Designing an antibody Fv against SpaK

How can an antibody grip a surface where greasy side chains lie among charged ones? It must cover the nonpolar parts while replacing the water that polar groups lose. That is the problem posed by this site on SpaK, a type III secretion system chaperone from Pseudomonas.

Target sequence: MGHLDIAGLLREALLYSGCTDKQLGHFDSHSTIEMQMKDLPDINVGSVDGEVWVWAAVMELGPLHLNHCAVDLLQFLLQGSPWSRSGQLHLCQVEGHLELRLMSNEQALSDAQNFAQALDAFVAAMEELLGILRR

Starting design: VH: EVQLVQSGAEVKKPGSSVKVSCKASGGDFLDDRISWVRQAPGQGLEWMGAILIIFGIANYAQKFQGRVTITADESTSTAYMELSSLRSEDTAVYYCARNHLQYSVLDYWGQGTLVTVSS VL: NFMLTQPHSVSESPGKTVTISCTRSSGNIGEFFVQWYQQRPGSAPTTVIYENNQRPSGVPDRFSGSIDSSSNSASLTISGLKTEDEADYYCQSSDYTLRIIVFGGGTKLTVL

Computed backbone of the complex, before any changes:
Amino acid sequence: MGHLDIAGLLREALLYSGCTDKQLGHFDSHSTIEMQMKDLPDINVGSVDGEVWVWAAVMELGPLHLNHCAVDLLQFLLQGSPWSRSGQLHLCQVEGHLELRLMSNEQALSDAQNFAQALDAFVAAMEELLGILRR
Amino acid sequence: EVQLVQSGAEVKKPGSSVKVSCKASGGDFLDDRISWVRQAPGQGLEWMGAILIIFGIANYAQKFQGRVTITADESTSTAYMELSSLRSEDTAVYYCARNHLQYSVLDYWGQGTLVTVSS
Amino acid sequence: NFMLTQPHSVSESPGKTVTISCTRSSGNIGEFFVQWYQQRPGSAPTTVIYENNQRPSGVPDRFSGSIDSSSNSASLTISGLKTEDEADYYCQSSDYTLRIIVFGGGTKLTVL
Repeated sequence: MGHLDIAGLLREALLYSGCTDKQLGHFDSHSTIEMQMKDLPDINVGSVDGEVWVWAAVMELGPLHLNHCAVDLLQFLLQGSPWSRSGQLHLCQVEGHLELRLMSNEQALSDAQNFAQALDAFVAAMEELLGILRR
Repeated sequence: EVQLVQSGAEVKKPGSSVKVSCKASGGDFLDDRISWVRQAPGQGLEWMGAILIIFGIANYAQKFQGRVTITADESTSTAYMELSSLRSEDTAVYYCARNHLQYSVLDYWGQGTLVTVSS
Repeated sequence: NFMLTQPHSVSESPGKTVTISCTRSSGNIGEFFVQWYQQRPGSAPTTVIYENNQRPSGVPDRFSGSIDSSSNSASLTISGLKTEDEADYYCQSSDYTLRIIVFGGGTKLTVL
């Protein structure tokens, strides 16, 4: 597991969908890769302590958000993720923002098609999370 | 302003397939979700499925699973819906619509494509 | 899967107020956003309400949306009815867990 070509895997996942290289720019394996999104928060892919993470800072967490949506957030987490090494997605508060994180499992990283499916599921989770937070 | 322009009307025989195109202009197509919705004469709207363009991953309504294929070509900003094993009850207007990823809405619709399945 | 049930038709006089209901068969209507679309004959649908109660730019403020958790329903309310409001109206909800979109059966509004 010493070096996974994360940039190559992501590029193939996007080329599999018919996307062009221009959207992602040039990458190497030593940096966080940022996918700029038009209508969603940017999605990041990177290696941290030998694990491949996918994450996004989805929204600034206001003082009343937890009062209004804690049950919905818990139910969201309890759904789990088949692409996660831990079995579920992670929510973290970082500098006032709620951050959604996926620690990719071996299946997610096994080929470009599986990684595309994992990324698609991450987008769907972002959409759901943003909906919960806007209610 | 995003515009969705669909291919023209088609007349098909039962048992054949139809492929309807939906070309987007006036915006970035890459991170859109494109839904396909049909409407039989005098009937309501029926969602068939959608594709998230950037990853090429499609989801289908259970009713159409196995008969519908939704694809996209980013280089031409075009989504496609192919429906196979056509029957007379598949006669409908077929719409494509953009599903806004941040807001839960189909905010731009194509003009519709009439597909007639004649027996 | 769930269904969204609307009355088949409603009618009301110009200047009056009409409410179109949209009842969810299973699960909680308030869990996912509800959209409303207007469709005139021969035309594609257009959005009049999204995210339960938001109006797109250009939609008059006499259109409003609401959710009633006790009846498990959403409502589209059109006040100050005009003859141009005569159209079919569809509610729509999504289920992000099941990754599906569901439309109501549609309601024909007649303004007489």

All structures and binding outcomes here come from computation, not measurement. Binder residues carry H: for the heavy chain or L: for the light, and target residues have no prefix. Numbering runs sequentially along each chain. Each trial modifies the current lead, initially the starting design, and is compared with it.

1. What happens with H:Q102G and L:F32N, when the CDR-H3 glutamine touches D39 and makes a backbone hydrogen bond to R134, while the CDR-L1 phenylalanine only grazes R135? The modelled interface improves greatly, and this variant becomes the current lead. The pose shifts: the glycine backbone bonds to E127, the asparagine bonds to Q79, and H:D31 gains contact with L40. Smaller side chains may let the Fv settle differently, but neither substitution can be credited alone.

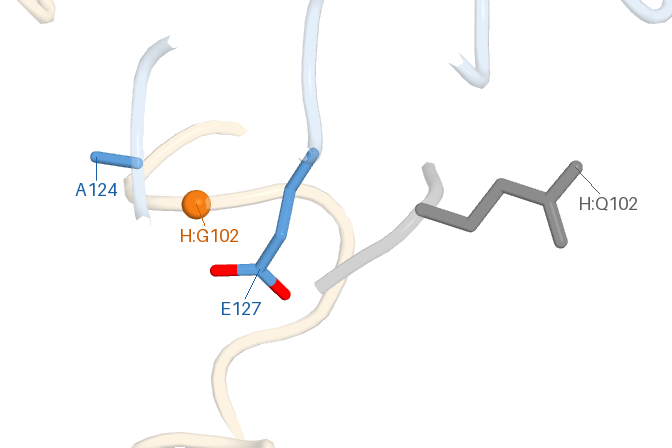
H:Q102G near A124 and E127, with the old binder laid onto the new pose, the old side chain gray, the new residue orange and target residues blue. Each close-up shows one of several predicted models, with close polar atoms joined by dashes; the discussion ignores those that don't recur across predictions.

2. In CDR-H1, H:D31 lies against M37, K38 and L40 and hydrogen-bonds to the backbone of K38, D39 and L40, close to the negative charge of D39. What does neutralizing it with H:D31N do? The substitution is expected to reduce affinity. Of those bonds, asparagine keeps only the one to K38, suggesting that a carboxylate suits this loop's backbone better despite the nearby like charge.

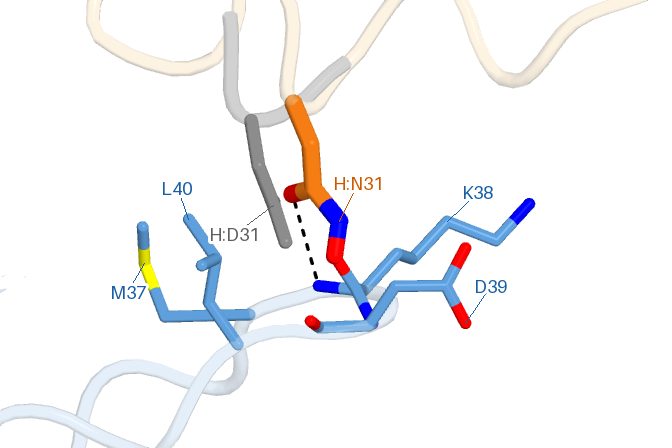
H:D31N beside M37, K38, D39 and L40.

3. What if H:D31E lengthens that acid while H:F55R replaces the CDR-H2 ring resting on L14, M35, M37 and L119? The variant ranks far lower, and no reliable pose emerges. Glutamate may overreach the loop, or arginine may bring charge into a nonpolar patch, but their effects cannot be separated.

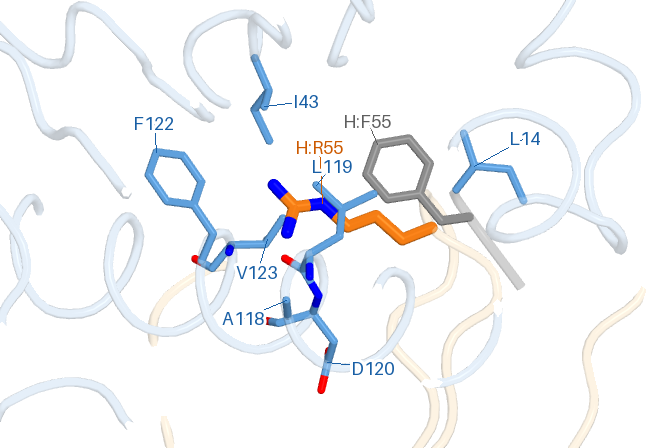
H:F55R laid onto the earlier pose, near L14, I43, L119, D120 and V123.

4. H:L30 leans on K38, and L:N32 hydrogen-bonds to Q79. How do H:L30S and L:N32D fare? The ranking hardly moves, so the current lead stays. Serine makes no lasting contact and aspartate merely brushes Q79, which suggests that neither old interaction is essential.

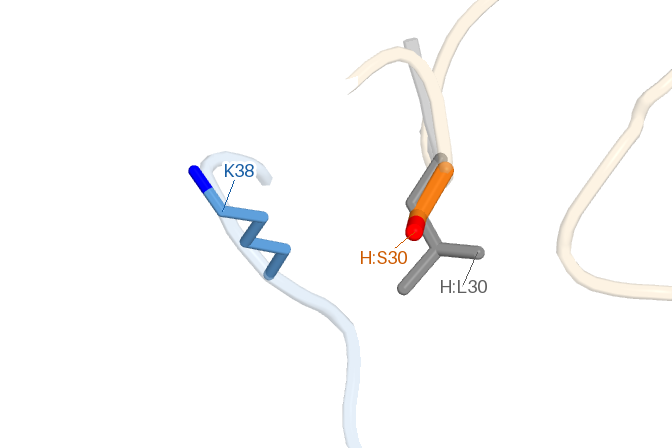
H:L30S beside K38.

5. What follows when H:D31G removes the side chain that meets the loop from M37 to L40? This is predicted to impair binding severely. The Fv adopts a different pose, with the glycine just skimming the target's histidine H3. The aspartate probably anchors the earlier arrangement, though glycine's flexibility may also matter.

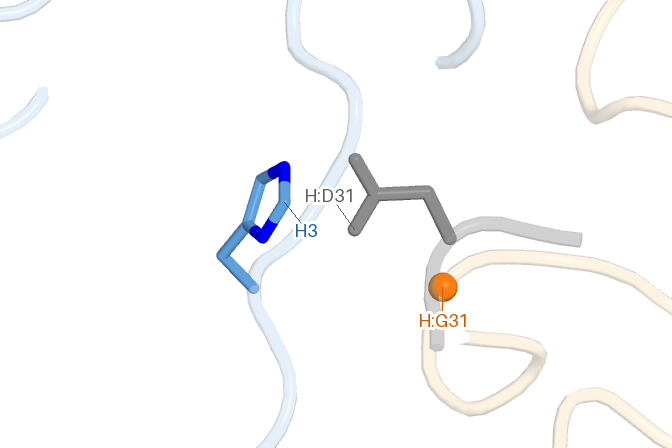
H:D31G near target residue H3, with the old binder laid onto the new pose.

6. L:E31 touches Q79 and bonds to it through backbone, while L:T97 in CDR-L3 contacts P82 and bonds to the G80 backbone. What comes of L:E31S with L:T97S? Expected affinity is about the same, and neither is kept. L:S31 preserves the Q79 contacts, whereas L:S97 only skirts the stretch from Q79 to W83. Both original side chains appear dispensable.

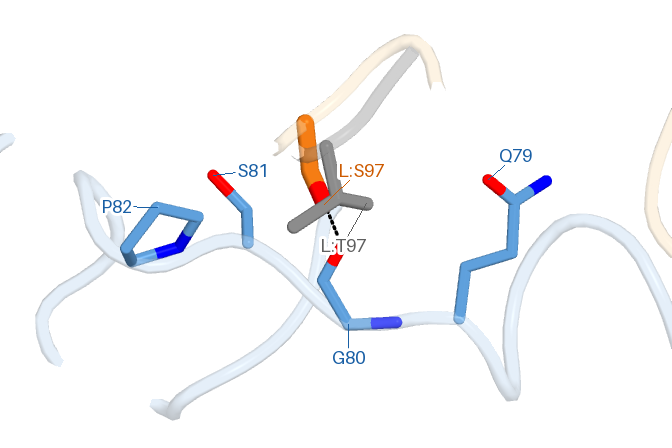
L:T97S beside Q79, G80, S81 and P82.

7. How does L:E51W play out, given that this CDR-L2 glutamate forms a salt bridge with R135? The modelled interface holds level, and the current lead stands. Tryptophan lies against G131 and R135, so surface contact perhaps compensates for the lost charge pair.

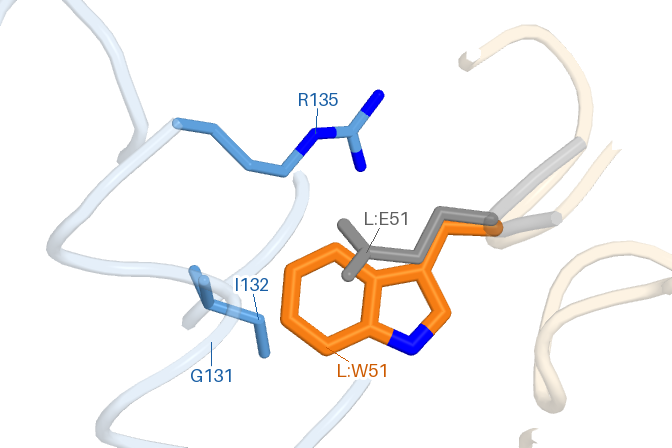
L:E51W near G131, I132 and R135.

8. What do H:D31H and H:F55I do, one facing the K38 loop and the other the nonpolar patch around L14 and M35? The modelled interface deteriorates sharply. Histidine still touches M37 and K38 but trades aspartate's hydrogen bonds for one to the Q36 backbone. Isoleucine contacts A116, L119 and D120, leaving L14 and the methionines. Either loss could be responsible.

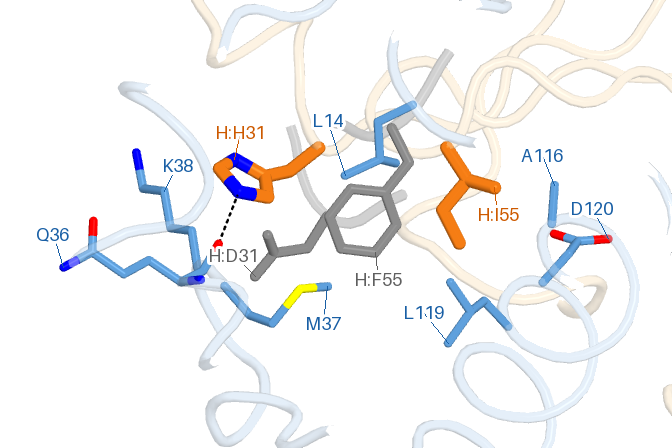
H:F55I and H:D31H among L14, Q36, M37, K38, A116, L119 and D120.

9. H:F55 covers that nonpolar patch, whereas H:L101 in CDR-H3 scarcely reaches E127 and G131. Where does H:F55L with H:L101F rank? It comes out about even and is not carried forward. The new leucine keeps only L14, while the new phenylalanine meets E127 and L130. A smaller hydrophobe may suffice at H:55, or gains elsewhere may mask a loss.

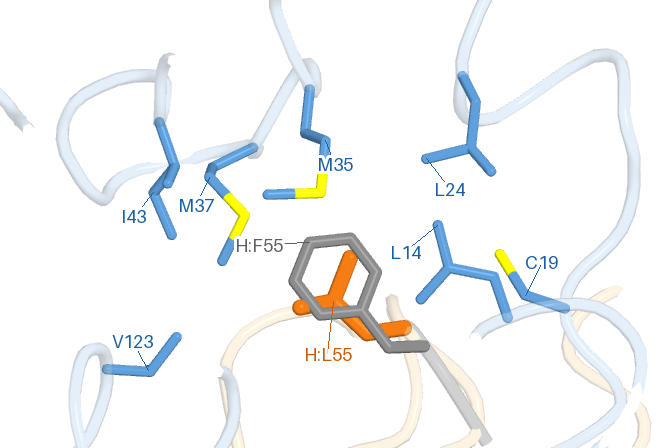
H:F55L near L14, M35, M37, I43 and V123.

10. In CDR-H1, H:D32 sits near the like-charged E127, while H:R33 forms salt bridges with D120 and E127, bonds to the D120 backbone and touches A124. What results from H:D32H with H:R33F? The pair is expected to reduce affinity greatly, and the Fv cannot be placed with confidence. Losing arginine's hold on the acidic helix is a likely cause, although the histidine may contribute.

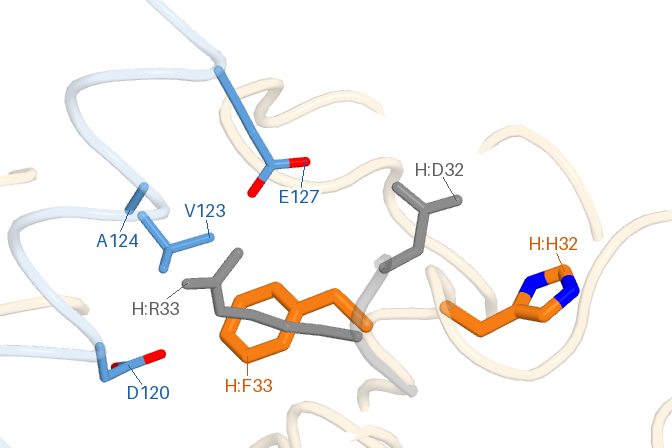
H:R33F and H:D32H laid onto the earlier pose, beside D120, V123, A124 and E127.

11. L:Y96 in CDR-L3 bonds to the F76 backbone and nestles among F76, Q79, A125 and E128. What if L:Y96F removes its hydroxyl while H:F55N puts an amide at the L14 patch? This variant ranks far lower, with no dependable pose. The missing hydrogen bond, the reduced nonpolar contact or both could explain it.

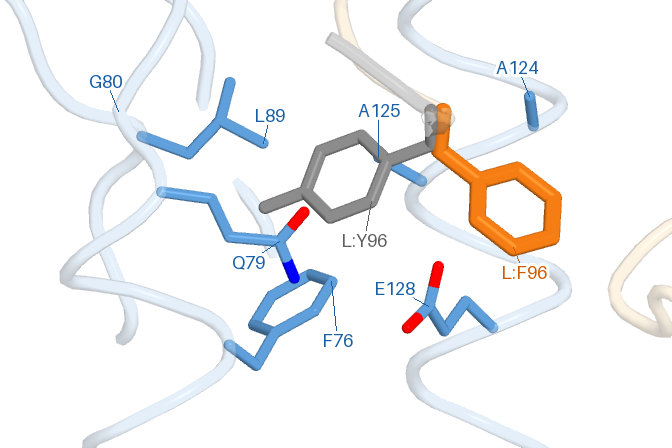
L:Y96F laid onto the earlier pose, near F76, Q79, A125 and E128.

12. The ring of L:F33 in CDR-L1 rests against R135, so what does L:F33L bring? It is predicted to improve binding, and the variant becomes the current lead. Leucine hardly reaches R135. H:D31 is no longer close to the charge of D39, but that also happens in trial 4 without benefit, so the contacts do not explain the gain.

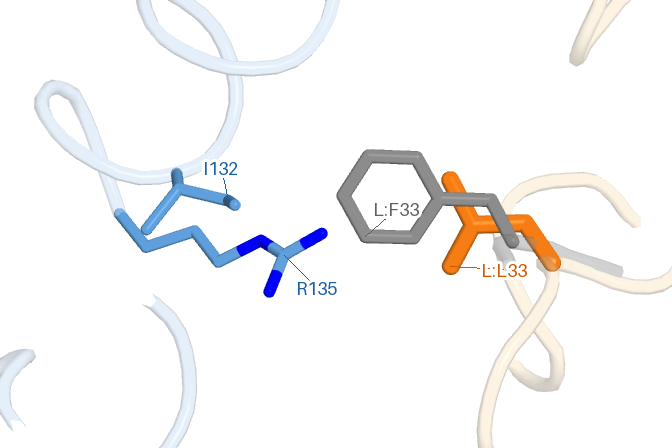
L:F33L beside I132 and R135.

13. H:I57 in CDR-H2 touches A116, and H:L101 lies at the fringe of E127, E128 and G131. How does the design respond to H:I57M with H:L101R? The modelled interface deteriorates greatly. Methionine spreads over S17, A116, L119 and D120, arginine meets G131, and H:A58 loses its backbone hydrogen bond to Q117. A disturbed CDR-H2 or the added charge may outweigh the extra contact.

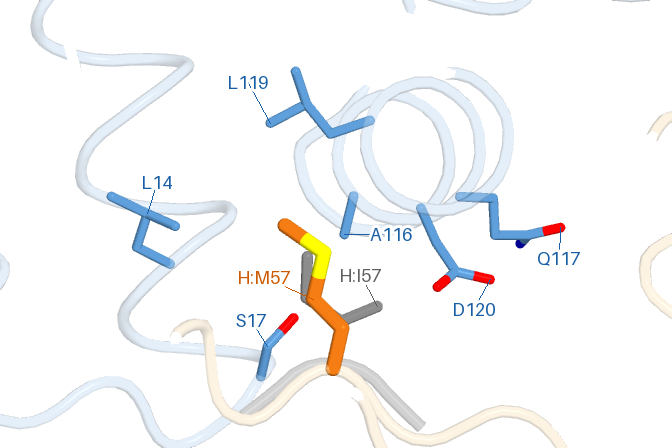
H:I57M near S17, A116, Q117, L119 and D120.

14. What about H:I54L, which swaps the CDR-H2 isoleucine touching M37 for its isomer? The substitution is predicted to impair binding severely. Leucine keeps M37, reaches L14 and makes a backbone bond to S17, but the pose shifts and H:D31 loses its hold on L40. Isoleucine's branching may help seat the neighbouring loop.

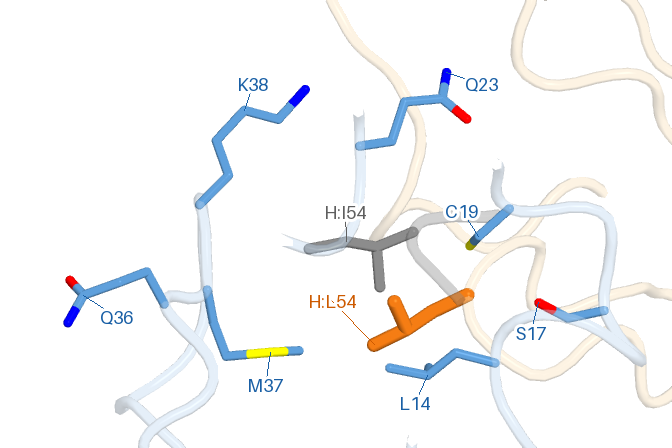
H:I54L among L14, S17, M37 and K38.

The best design overall comes from trial 12. It carries H:Q102G, L:F32N and L:F33L, ranks far higher than the start, and has a confidently predicted interface.

Final design: VH: EVQLVQSGAEVKKPGSSVKVSCKASGGDFLDDRISWVRQAPGQGLEWMGAILIIFGIANYAQKFQGRVTITADESTSTAYMELSSLRSEDTAVYYCARNHLGYSVLDYWGQGTLVTVSS VL: NFMLTQPHSVSESPGKTVTISCTRSSGNIGENLVQWYQQRPGSAPTTVIYENNQRPSGVPDRFSGSIDSSSNSASLTISGLKTEDEADYYCQSSDYTLRIIVFGGGTKLTVL

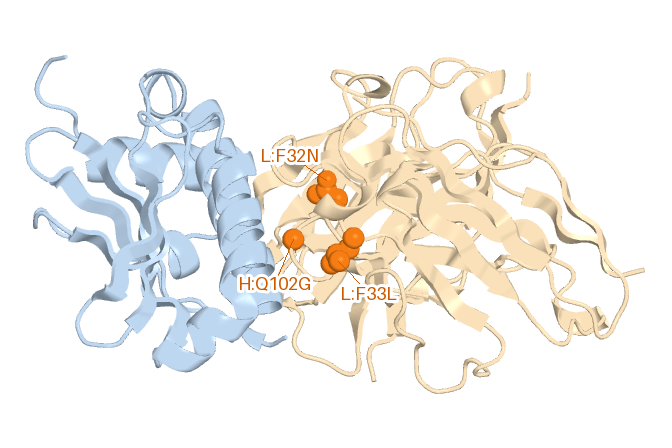
The final complex, with the target pale blue, the binder pale orange and side chains that differ from the start as orange spheres.

What, then, does SpaK want from a binder? The predictions most clearly favor aspartate at H:31 to engage the backbone from K38 to L40, isoleucine at H:54 against M37, and leucine over phenylalanine at L:33. Paired substitutions give less direct support for arginine at H:33 between D120 and E127, a hydrophobe such as phenylalanine at H:55 over L14 and the methionines, and tyrosine at L:96 by Q79 and E128. They also favor glycine at H:102 together with a small polar residue at L:32.

H:30, L:31, L:51 and L:97 tolerate the replacements tried. The predictions argue against disturbing the H:31 carboxylate, placing polar groups in the nonpolar patch, and assuming that a similar side chain or a broader contact is harmless.